A surface crowded with acidic side chains and broken by small hydrophobic patches poses an awkward problem: a binder has to cover the nonpolar spots without stranding the neighbouring charges away from water. Here that surface belongs to an ASCH domain-containing protein from Planctomycetota, and the binder is a helical miniprotein of 82 residues. All structures and binding effects below are computed and would need confirming by experiment.

Target sequence: MREPRRHGEHPRMNDDRLPEESAEKRTPAIQAFIERFMQSDAGSNASPESIVIDAFGDGESVQMADELLALVLAGKKTATCMSAWSWDQEFEAPLVPGMLSVILDGAKAPRCVVETISVTRVAYQDVTSDFARAEGEHTPSDLDDASVLKQWRSDHWAFYEKTLPLIGRKPSQDMPVLCERFRVIYREAPKPLD

Starting binder: SRILRTLRRTFRFLFRLVLMAKSGIIEVNGKRVPLGDVEELAREVSEVIRFARESDDVEESRRRMLEVIRKVERKLGVRIDT

Predicted starting complex, target first:
Amino acid sequence: MREPRRHGEHPRMNDDRLPEESAEKRTPAIQAFIERFMQSDAGSNASPESIVIDAFGDGESVQMADELLALVLAGKKTATCMSAWSWDQEFEAPLVPGMLSVILDGAKAPRCVVETISVTRVAYQDVTSDFARAEGEHTPSDLDDASVLKQWRSDHWAFYEKTLPLIGRKPSQDMPVLCERFRVIYREAPKPLD
Amino acid sequence: SRILRTLRRTFRFLFRLVLMAKSGIIEVNGKRVPLGDVEELAREVSEVIRFARESDDVEESRRRMLEVIRKVERKLGVRIDT
Repeated sequence: MREPRRHGEHPRMNDDRLPEESAEKRTPAIQAFIERFMQSDAGSNASPESIVIDAFGDGESVQMADELLALVLAGKKTATCMSAWSWDQEFEAPLVPGMLSVILDGAKAPRCVVETISVTRVAYQDVTSDFARAEGEHTPSDLDDASVLKQWRSDHWAFYEKTLPLIGRKPSQDMPVLCERFRVIYREAPKPLD
Repeated sequence: SRILRTLRRTFRFLFRLVLMAKSGIIEVNGKRVPLGDVEELAREVSEVIRFARESDDVEESRRRMLEVIRKVERKLGVRIDT
């Protein structure tokens, strides 16, 4: 479950101005991470200006971003679903196979690069239990397909009821969603704590 | 355009205010604003972004973007560079 968002959430403390636009800006840490990726085998042919900076979750919960990233790094989460309407609101370019994304943890530190493998635009009601399992959220291996899909629908409907009204939309069974499958192609160990 | 980028940034700010809200009142720079007003502003800004994306009318798009930016400024007591 993922709402697209731009990174860079630290408003200036000079009071009457909006926070700087930071989801499109690359901090020195992010830039250094991309440079290391570009020097690796996985990144040697990548175009650095086309790499998206993103995080999983609702854009605000540190715990949610960290938990979803942990599932990705463990190989349990290989897919994410998002509203096509929300994608269009946030980004000018379409989500397409081959797209590279740097994923930030809840502390906004870059942790891995994922590659988009496929994107399927479907009606919400047509999302399958196979996709719900690939999304890896609350999907114990012994839960049957109907129960996996029921849990997936409950979680995503609640999320979309909260978020879609902010763009003048509301969830419906036929609303367009983007079903993205992806893989981790580069990762770094967490920085050791002293 | 620069104004459209500013408006997308404005939407994201409003969106985060709603998501972070712990009550029906949001405080921005010491000003108390009802959550419902912030939600309405978010919807209004998003409608203008959609209009600007879909319309060939550059002047009408600019007028609407500036108008909704000024409304956000008034309602939240903030300044937005255009």

Initially, binder helices 1 and 2 gather around target L166 and I167, while helix 1 and the C-terminal loop meet target L18. Every change is made in the binder, and each trial is built on and compared with the current lead, the best design so far.

## Trial 1

Binder M20, in helix 1, rests against target E60, while I69, in helix 3, has no steady target contact. How does predicted affinity respond to M20Q/I69V?

It falls sharply, and the variant cannot be placed reliably on the target. The old contacts do not explain so large a loss, and neither change can be blamed alone.

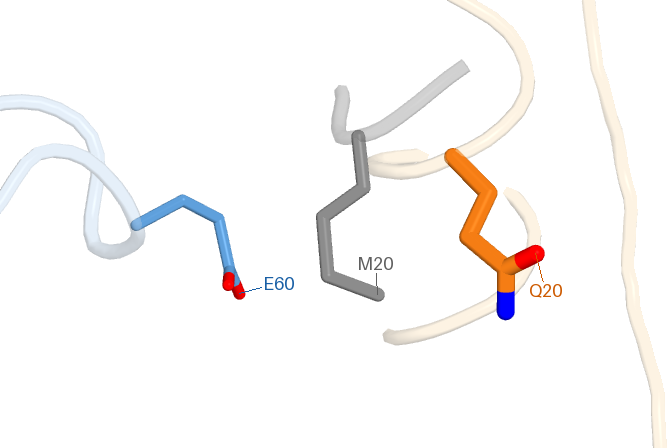
M20Q laid onto the earlier pose near target E60, with the old side chain gray, the new one orange and the target blue. The close-ups each come from a single predicted structure, whose polar contacts are dashed; the text counts only contacts that most of the models share.

## Trial 2

Binder V18, in helix 1, touches target L166, and S46, in helix 2, hydrogen-bonds to the backbone of target I167. What would you expect V18M/S46L to do to binding strength?

The prediction is much weaker binding, with no dependable pose. Both side chains grow and leucine has no hydroxyl, so crowding or the missing hydrogen bond may be responsible.

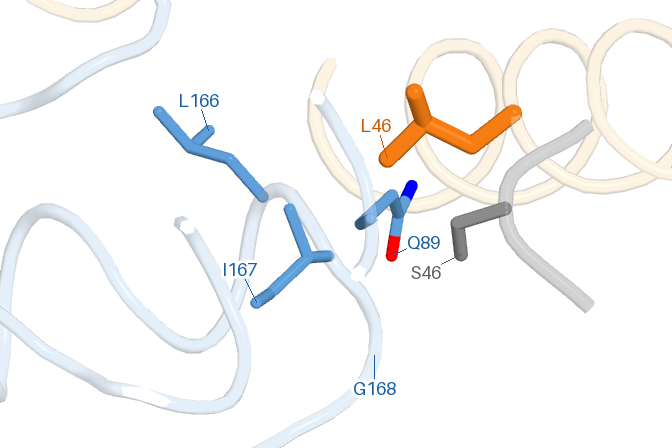
S46L beside target Q89, L166, I167 and G168.

## Trial 3

In binder helix 1, F13 lies against target L18 and P19, F15 against target E3, T163 and L166, and M20 against target E60. Binder loop residue D81 grazes target R17. What consequence does F13Y/F15M/M20Q/D81E have for binding?

Predicted binding becomes stronger, and all four changes enter the current lead. Binder Y13 and Q20 keep their predecessors' partners, M15 trades target E3 for E90, and binder E81 has no steady contact. The pose shifts, bringing binder F11, R12 and L19 against target E90, F91 and T163 respectively, though binder R8 loses its salt bridge to target E92. Flexible methionine may let the helix settle better, but no change is isolated.

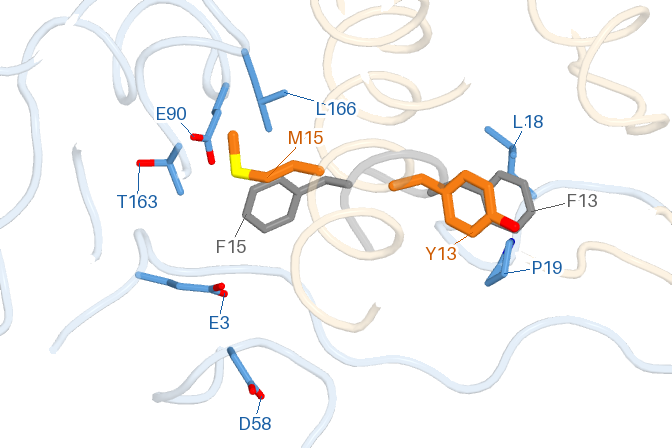
F15M and F13Y among target E3, L18, P19, E90, T163 and L166.

## Trial 4

Binder Y13 covers target L18 and P19. In helix 2, R43 touches target L166 and R50 skims target Q89 and I167, while binder E81 has no regular partner. Does Y13L/R43K/R50K/E81L improve binding?

No, it is a large predicted regression, without a trustworthy pose. Losing the aromatic ring over target L18 is one plausible cause among four changes.

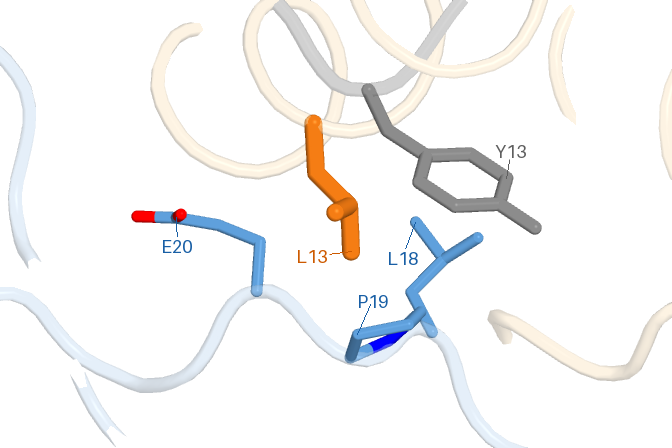
Y13L laid onto the earlier pose, with target L18, P19 and E20.

## Trial 5

Binder L19, in helix 1, contacts target K162 and T163, and E39, in helix 2, contacts target L166. Would L19V/E39P be a stronger or a weaker candidate?

Weaker, by prediction, and no clear binding position emerges. Valine has less reach than leucine, and proline may distort helix 2; either could loosen the fit.

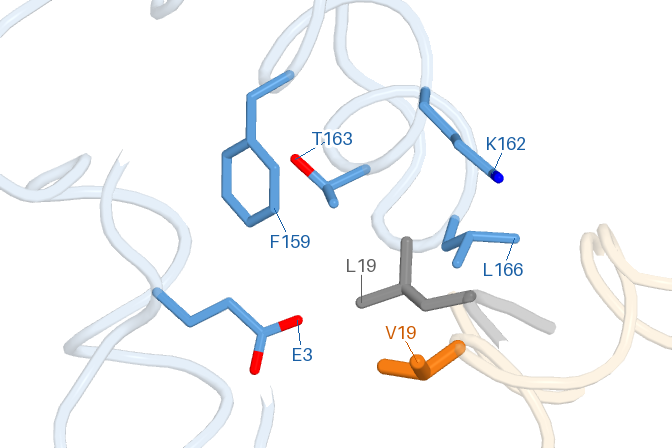
L19V laid onto the earlier pose, with target F159, K162, T163 and L166.

## Trial 6

In binder helix 2, E47 makes no lasting target contact, while R53 forms a salt bridge with target D88 and a hydrogen bond with target Q89. What happens to predicted affinity with E47Q/R53K?

It rises, and both changes are carried forward. Binder K53 keeps the salt bridge and hydrogen-bonds to the backbone of target D88; binder Q47 stays unengaged. Lysine may fit this spot better, and removing a negative charge may help near an acidic target.

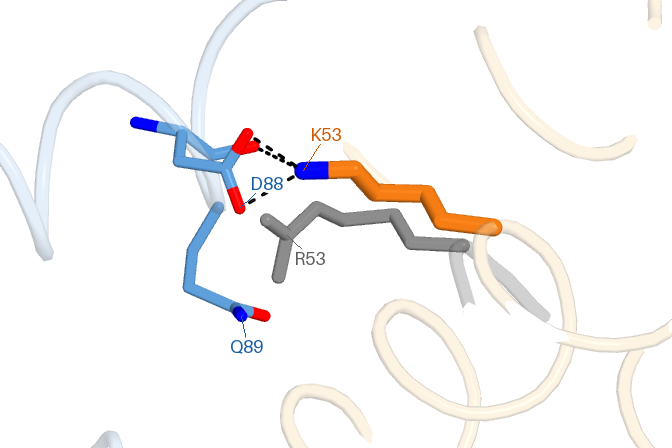
R53K beside target D88 and Q89.

## Trial 7

Binder R9, in helix 1, brushes target E20 and E21. Binder S46 now hydrogen-bonds to target Q89 and sits against target I167. What would you expect of R9N/S46M?

Binding is predicted to weaken greatly. In a shifted pose, binder N9 just reaches target E21, M46 only grazes target I167 and G168, and binder R8 loses its hydrogen bonds to the backbone of target D88 and F91. Together with trial 2, this suggests that position 46 suits a small polar residue, although neither trial changes it alone.

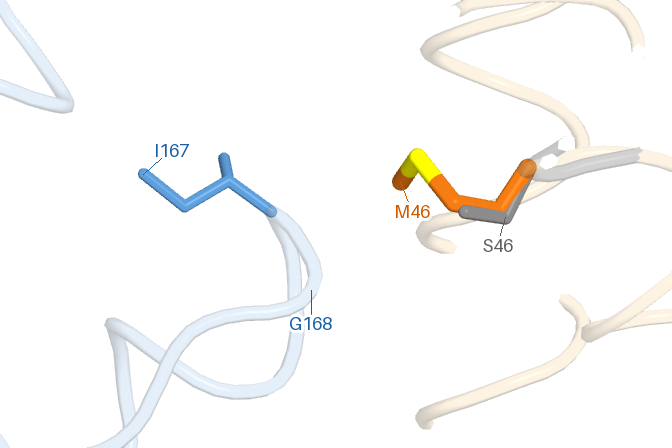
S46M near target I167 and G168, with the old binder laid onto the new pose.

## Trial 8

Binder E39 leans on target L166, and binder I69 still lacks a steady target contact. Is E39Q/I69V an improvement in binding?

Yes, a predicted improvement, and both changes join the current lead. Binder Q39 stays on target L166, and V69 finds no target partner. Binder R8 regains its salt bridge to target E92 and binder R9 settles against target E20 and E21, while some contacts with target E90 and F91 disappear. A neutral amide may be easier to place beside leucine than a carboxylate. Both changes from trial 1 are now in the current lead, so their effect seems to depend on context.

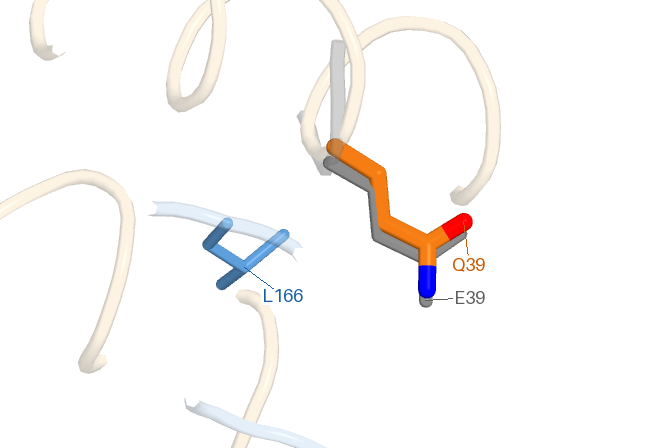
E39Q beside target L166.

## Trial 9

Binder A42, in helix 2, sits against target L166. Binder E81 now makes a backbone hydrogen bond to target E21, despite their like charges. Would A42P/E81W make a stronger or a weaker candidate?

Far weaker, the prediction suggests, and the pose is unresolved. Proline probably disrupts the helix where it meets the target, though the bulky tryptophan could contribute.

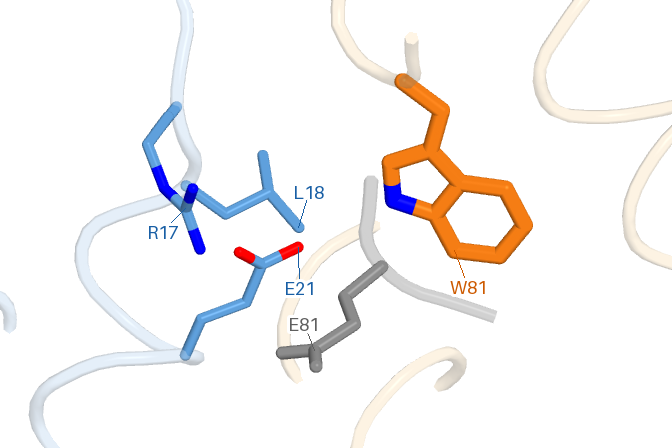
E81W laid onto the earlier pose, with target R17, L18 and E21.

## Trial 10

Binder M15 touches target T163 and L166, and binder Q39 also meets that leucine. How does M15E/Q39E alter predicted affinity?

It drops steeply, leaving no reliable pose. Two added carboxylates beside a hydrophobic patch on an acidic surface are probably costly together, and one reverses a change from trial 8.

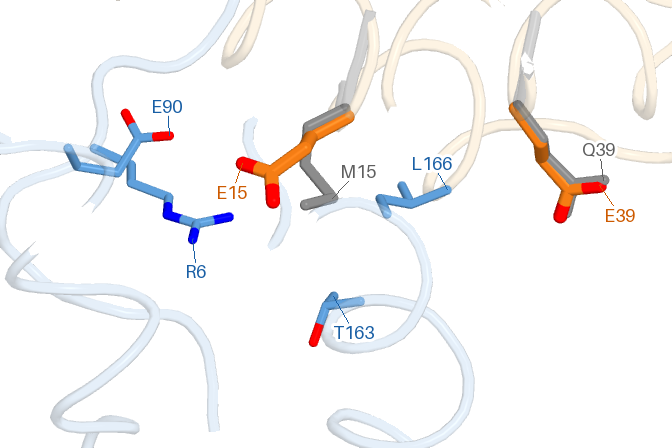
M15E and Q39E laid onto the earlier pose, with target R6, E90, T163 and L166.

## Trial 11

Binder Y13 spans target L18, P19 and E20, and M15 meets target T163 and L166. In binder helix 2, E44 has no steady partner and R50 lies near the like charge of target R169. What, if anything, would Y13F/M15E/E44Q/R50S do to binding strength?

Probably nothing: predicted binding is about the same, and the current lead stays. Binder F13 keeps only target L18. Binder E15 touches target L166 and forms a salt bridge with target R6, but sits near target E90. Binder Q44 and S50 make no steady contacts, and binder R9 loses target E20 and E24. The new salt bridge and relief of repulsion at position 50 may offset the losses.

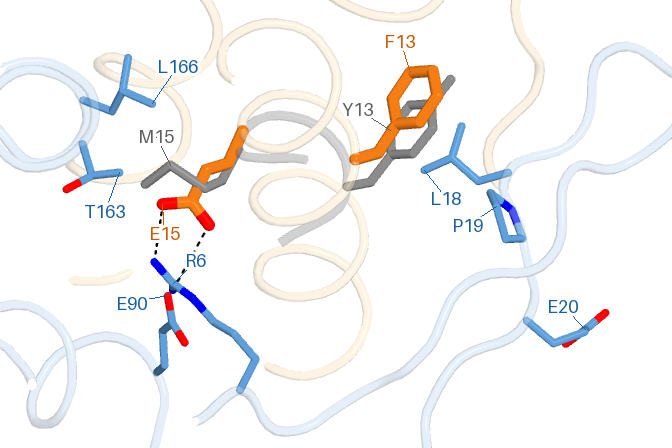
M15E and Y13F among target R6, L18, P19, E90 and L166.

## Trial 12

Binder Y13 covers the patch around target L18, while binder M15, Q39 and R43 all touch target L166. What follows for binding from Y13R/M15V/Q39Y/R43N?

Modelled binding becomes much weaker, with no convincing placement. Altering both hydrophobic patches' partners at once may remove too much packing, but the individual effects cannot be separated.

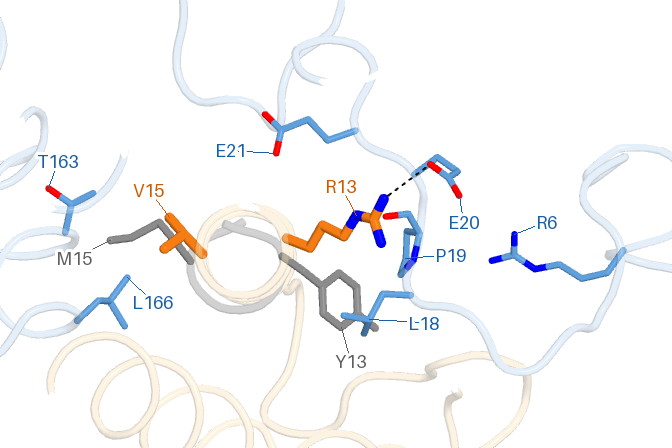
Y13R and M15V with target L18, P19, E20, T163 and L166.

## Trial 13

Binder F11, in helix 1, nestles among target Q89, E90, L166 and I167, and binder Q39 adjoins target L166. Does F11H/Q39M represent an improvement?

No, predicted binding regresses. The pose shifts, and binder H11 hydrogen-bonds to the backbone of target L166 in place of phenylalanine's broad packing. Binder M39 keeps its contact, while binder R9 loses its salt bridge to target E24. The smaller, more polar ring is the likelier cause, though it is not tested alone.

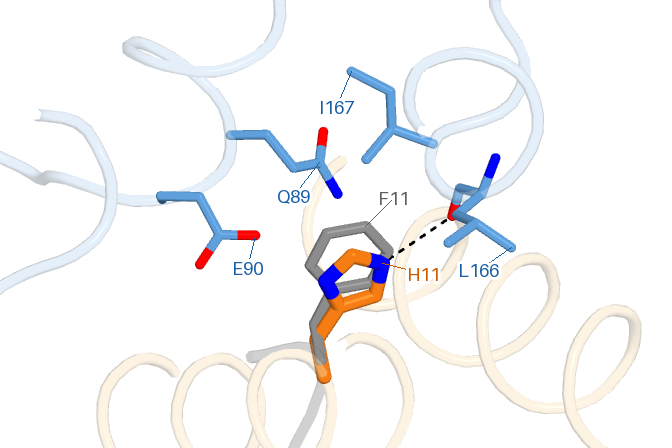
F11H among target Q89, E90, L166 and I167.

## Trial 14

Binder M15 contacts target T163 and L166, and binder Q20 hydrogen-bonds to target E60. In the binder's C-terminal loop, V78 touches target L18, and R79 holds target D16 through a salt bridge and a backbone hydrogen bond. Is M15E/Q20R/V78I/R79K a stronger or a weaker candidate?

Weaker, as computed. Binder R20 gains a salt bridge to target E60, but E15 retains only target L166, and binder I78 and K79 make merely glancing contacts. Binder K53 also loses its salt bridge to target D88. The new charge pair apparently cannot make up for a looser loop and the other losses.

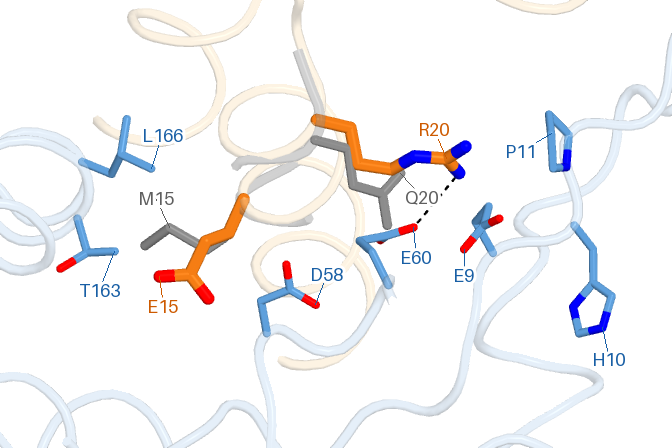
Q20R and M15E with target D58, E60, T163 and L166.

## Trial 15

Binder R16, in helix 1, forms a salt bridge with target E20, and binder A42 abuts target L166. Which way does predicted affinity move with R16W/A42F?

It falls a long way, and no pose is well supported. Tryptophan cannot replace the charge pair, and phenylalanine may be too large for alanine's place.

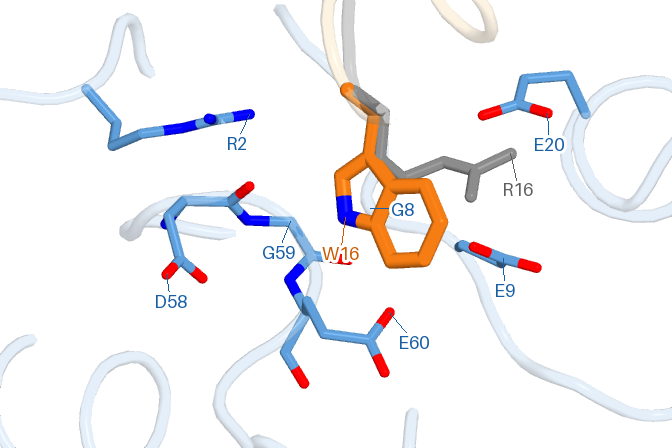
R16W laid onto the earlier pose, with target E20, D58, G59 and E60.

## Trial 16

Binder R16 pairs with target E20, and binder loop residue I80 rests on target L18. What would you expect R16F/I80V to do to binding?

It is predicted to weaken it greatly. Binder F16 lies against target E60 with no salt bridge, and V80 still touches target L18. Binder R8 loses contacts with target D88, E90 and F91. As in trial 15, an aromatic ring seems a poor substitute for a positive charge among these acids, although the shorter valine may also matter.

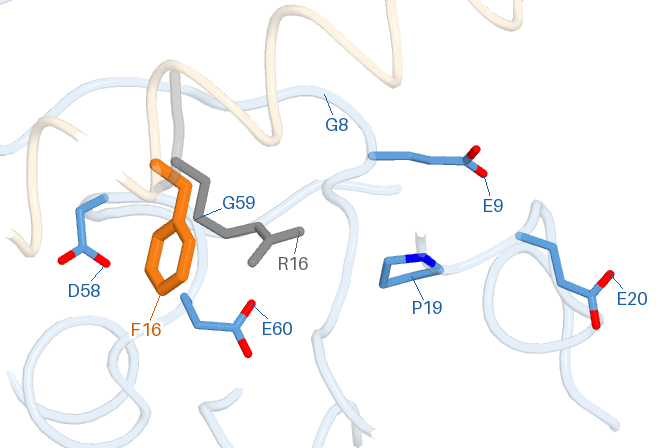
R16F with target P19, E20, D58, G59 and E60.

## Trial 17

In binder helix 1, R8 hydrogen-bonds to the backbone of target D88 and Q89 and pairs with target E92, while R9 and R12 form salt bridges with target E24. Binder K53 pairs with target D88. What consequence does R8P/R9T/R12L/K53L have for binding?

Predicted binding becomes far weaker, and the binder adopts a different pose. Its P8 lands on target E67, A70 and L71, its T9 on target K76 and T139, its L12 on target M64 and E137, and its L53 by target D66 and R111. Removing four positive charges probably releases the original site, and proline may also distort helix 1.

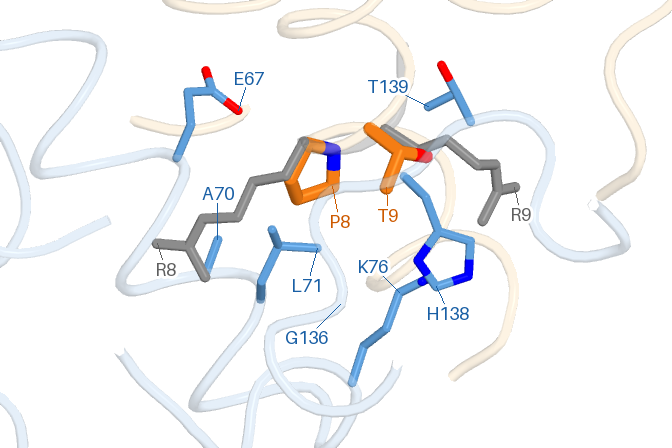
R8P and R9T near target E67, A70, L71, K76 and T139, with the old binder laid onto the new pose.

## What the predictions favor

The best design comes from trial 8 and carries F13Y/F15M/M20Q/E39Q/E47Q/R53K/I69V/D81E. It is predicted to bind far better than the start, with a confidently modelled interface.

Final binder: SRILRTLRRTFRYLMRLVLQAKSGIIEVNGKRVPLGDVQELAREVSQVIRFAKESDDVEESRRRMLEVVRKVERKLGVRIET

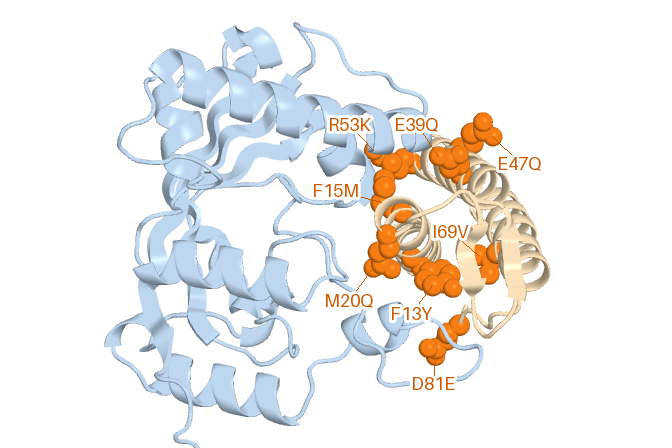
The whole final complex, with the target pale blue, the binder pale orange and side chains that differ from the start as orange spheres.

Because every trial combines changes, preferences at single positions remain inferences. The predictions favor close nonpolar packing around target L166 and I167, supplied by binder F11, M15, V18 and a small A42, with neutral Q39 alongside and L19 reaching target F159 and K162. At target L18, they favor an aromatic residue at binder position 13, supported by V78 and I80, while binder R79 fastens the loop to target D16.

Around these patches, they favor positive side chains facing the acids: binder R8 at target E92, R9 and R12 at target E24, R16 at target E20, and K53 at target D88. A small hydrogen-bonding residue suits binder position 46, and Q20 offers a polar partner to target E60.

The predictions argue against prolines in the binding helices, bulk at binder positions 42 and 46, and loss of the ring at 13 or the phenylalanine at 11. Glutamate at 15 is tolerated in one combination but never appears in an improvement. They also disfavor stripping away the positive charges that pair the binder with this acidic surface.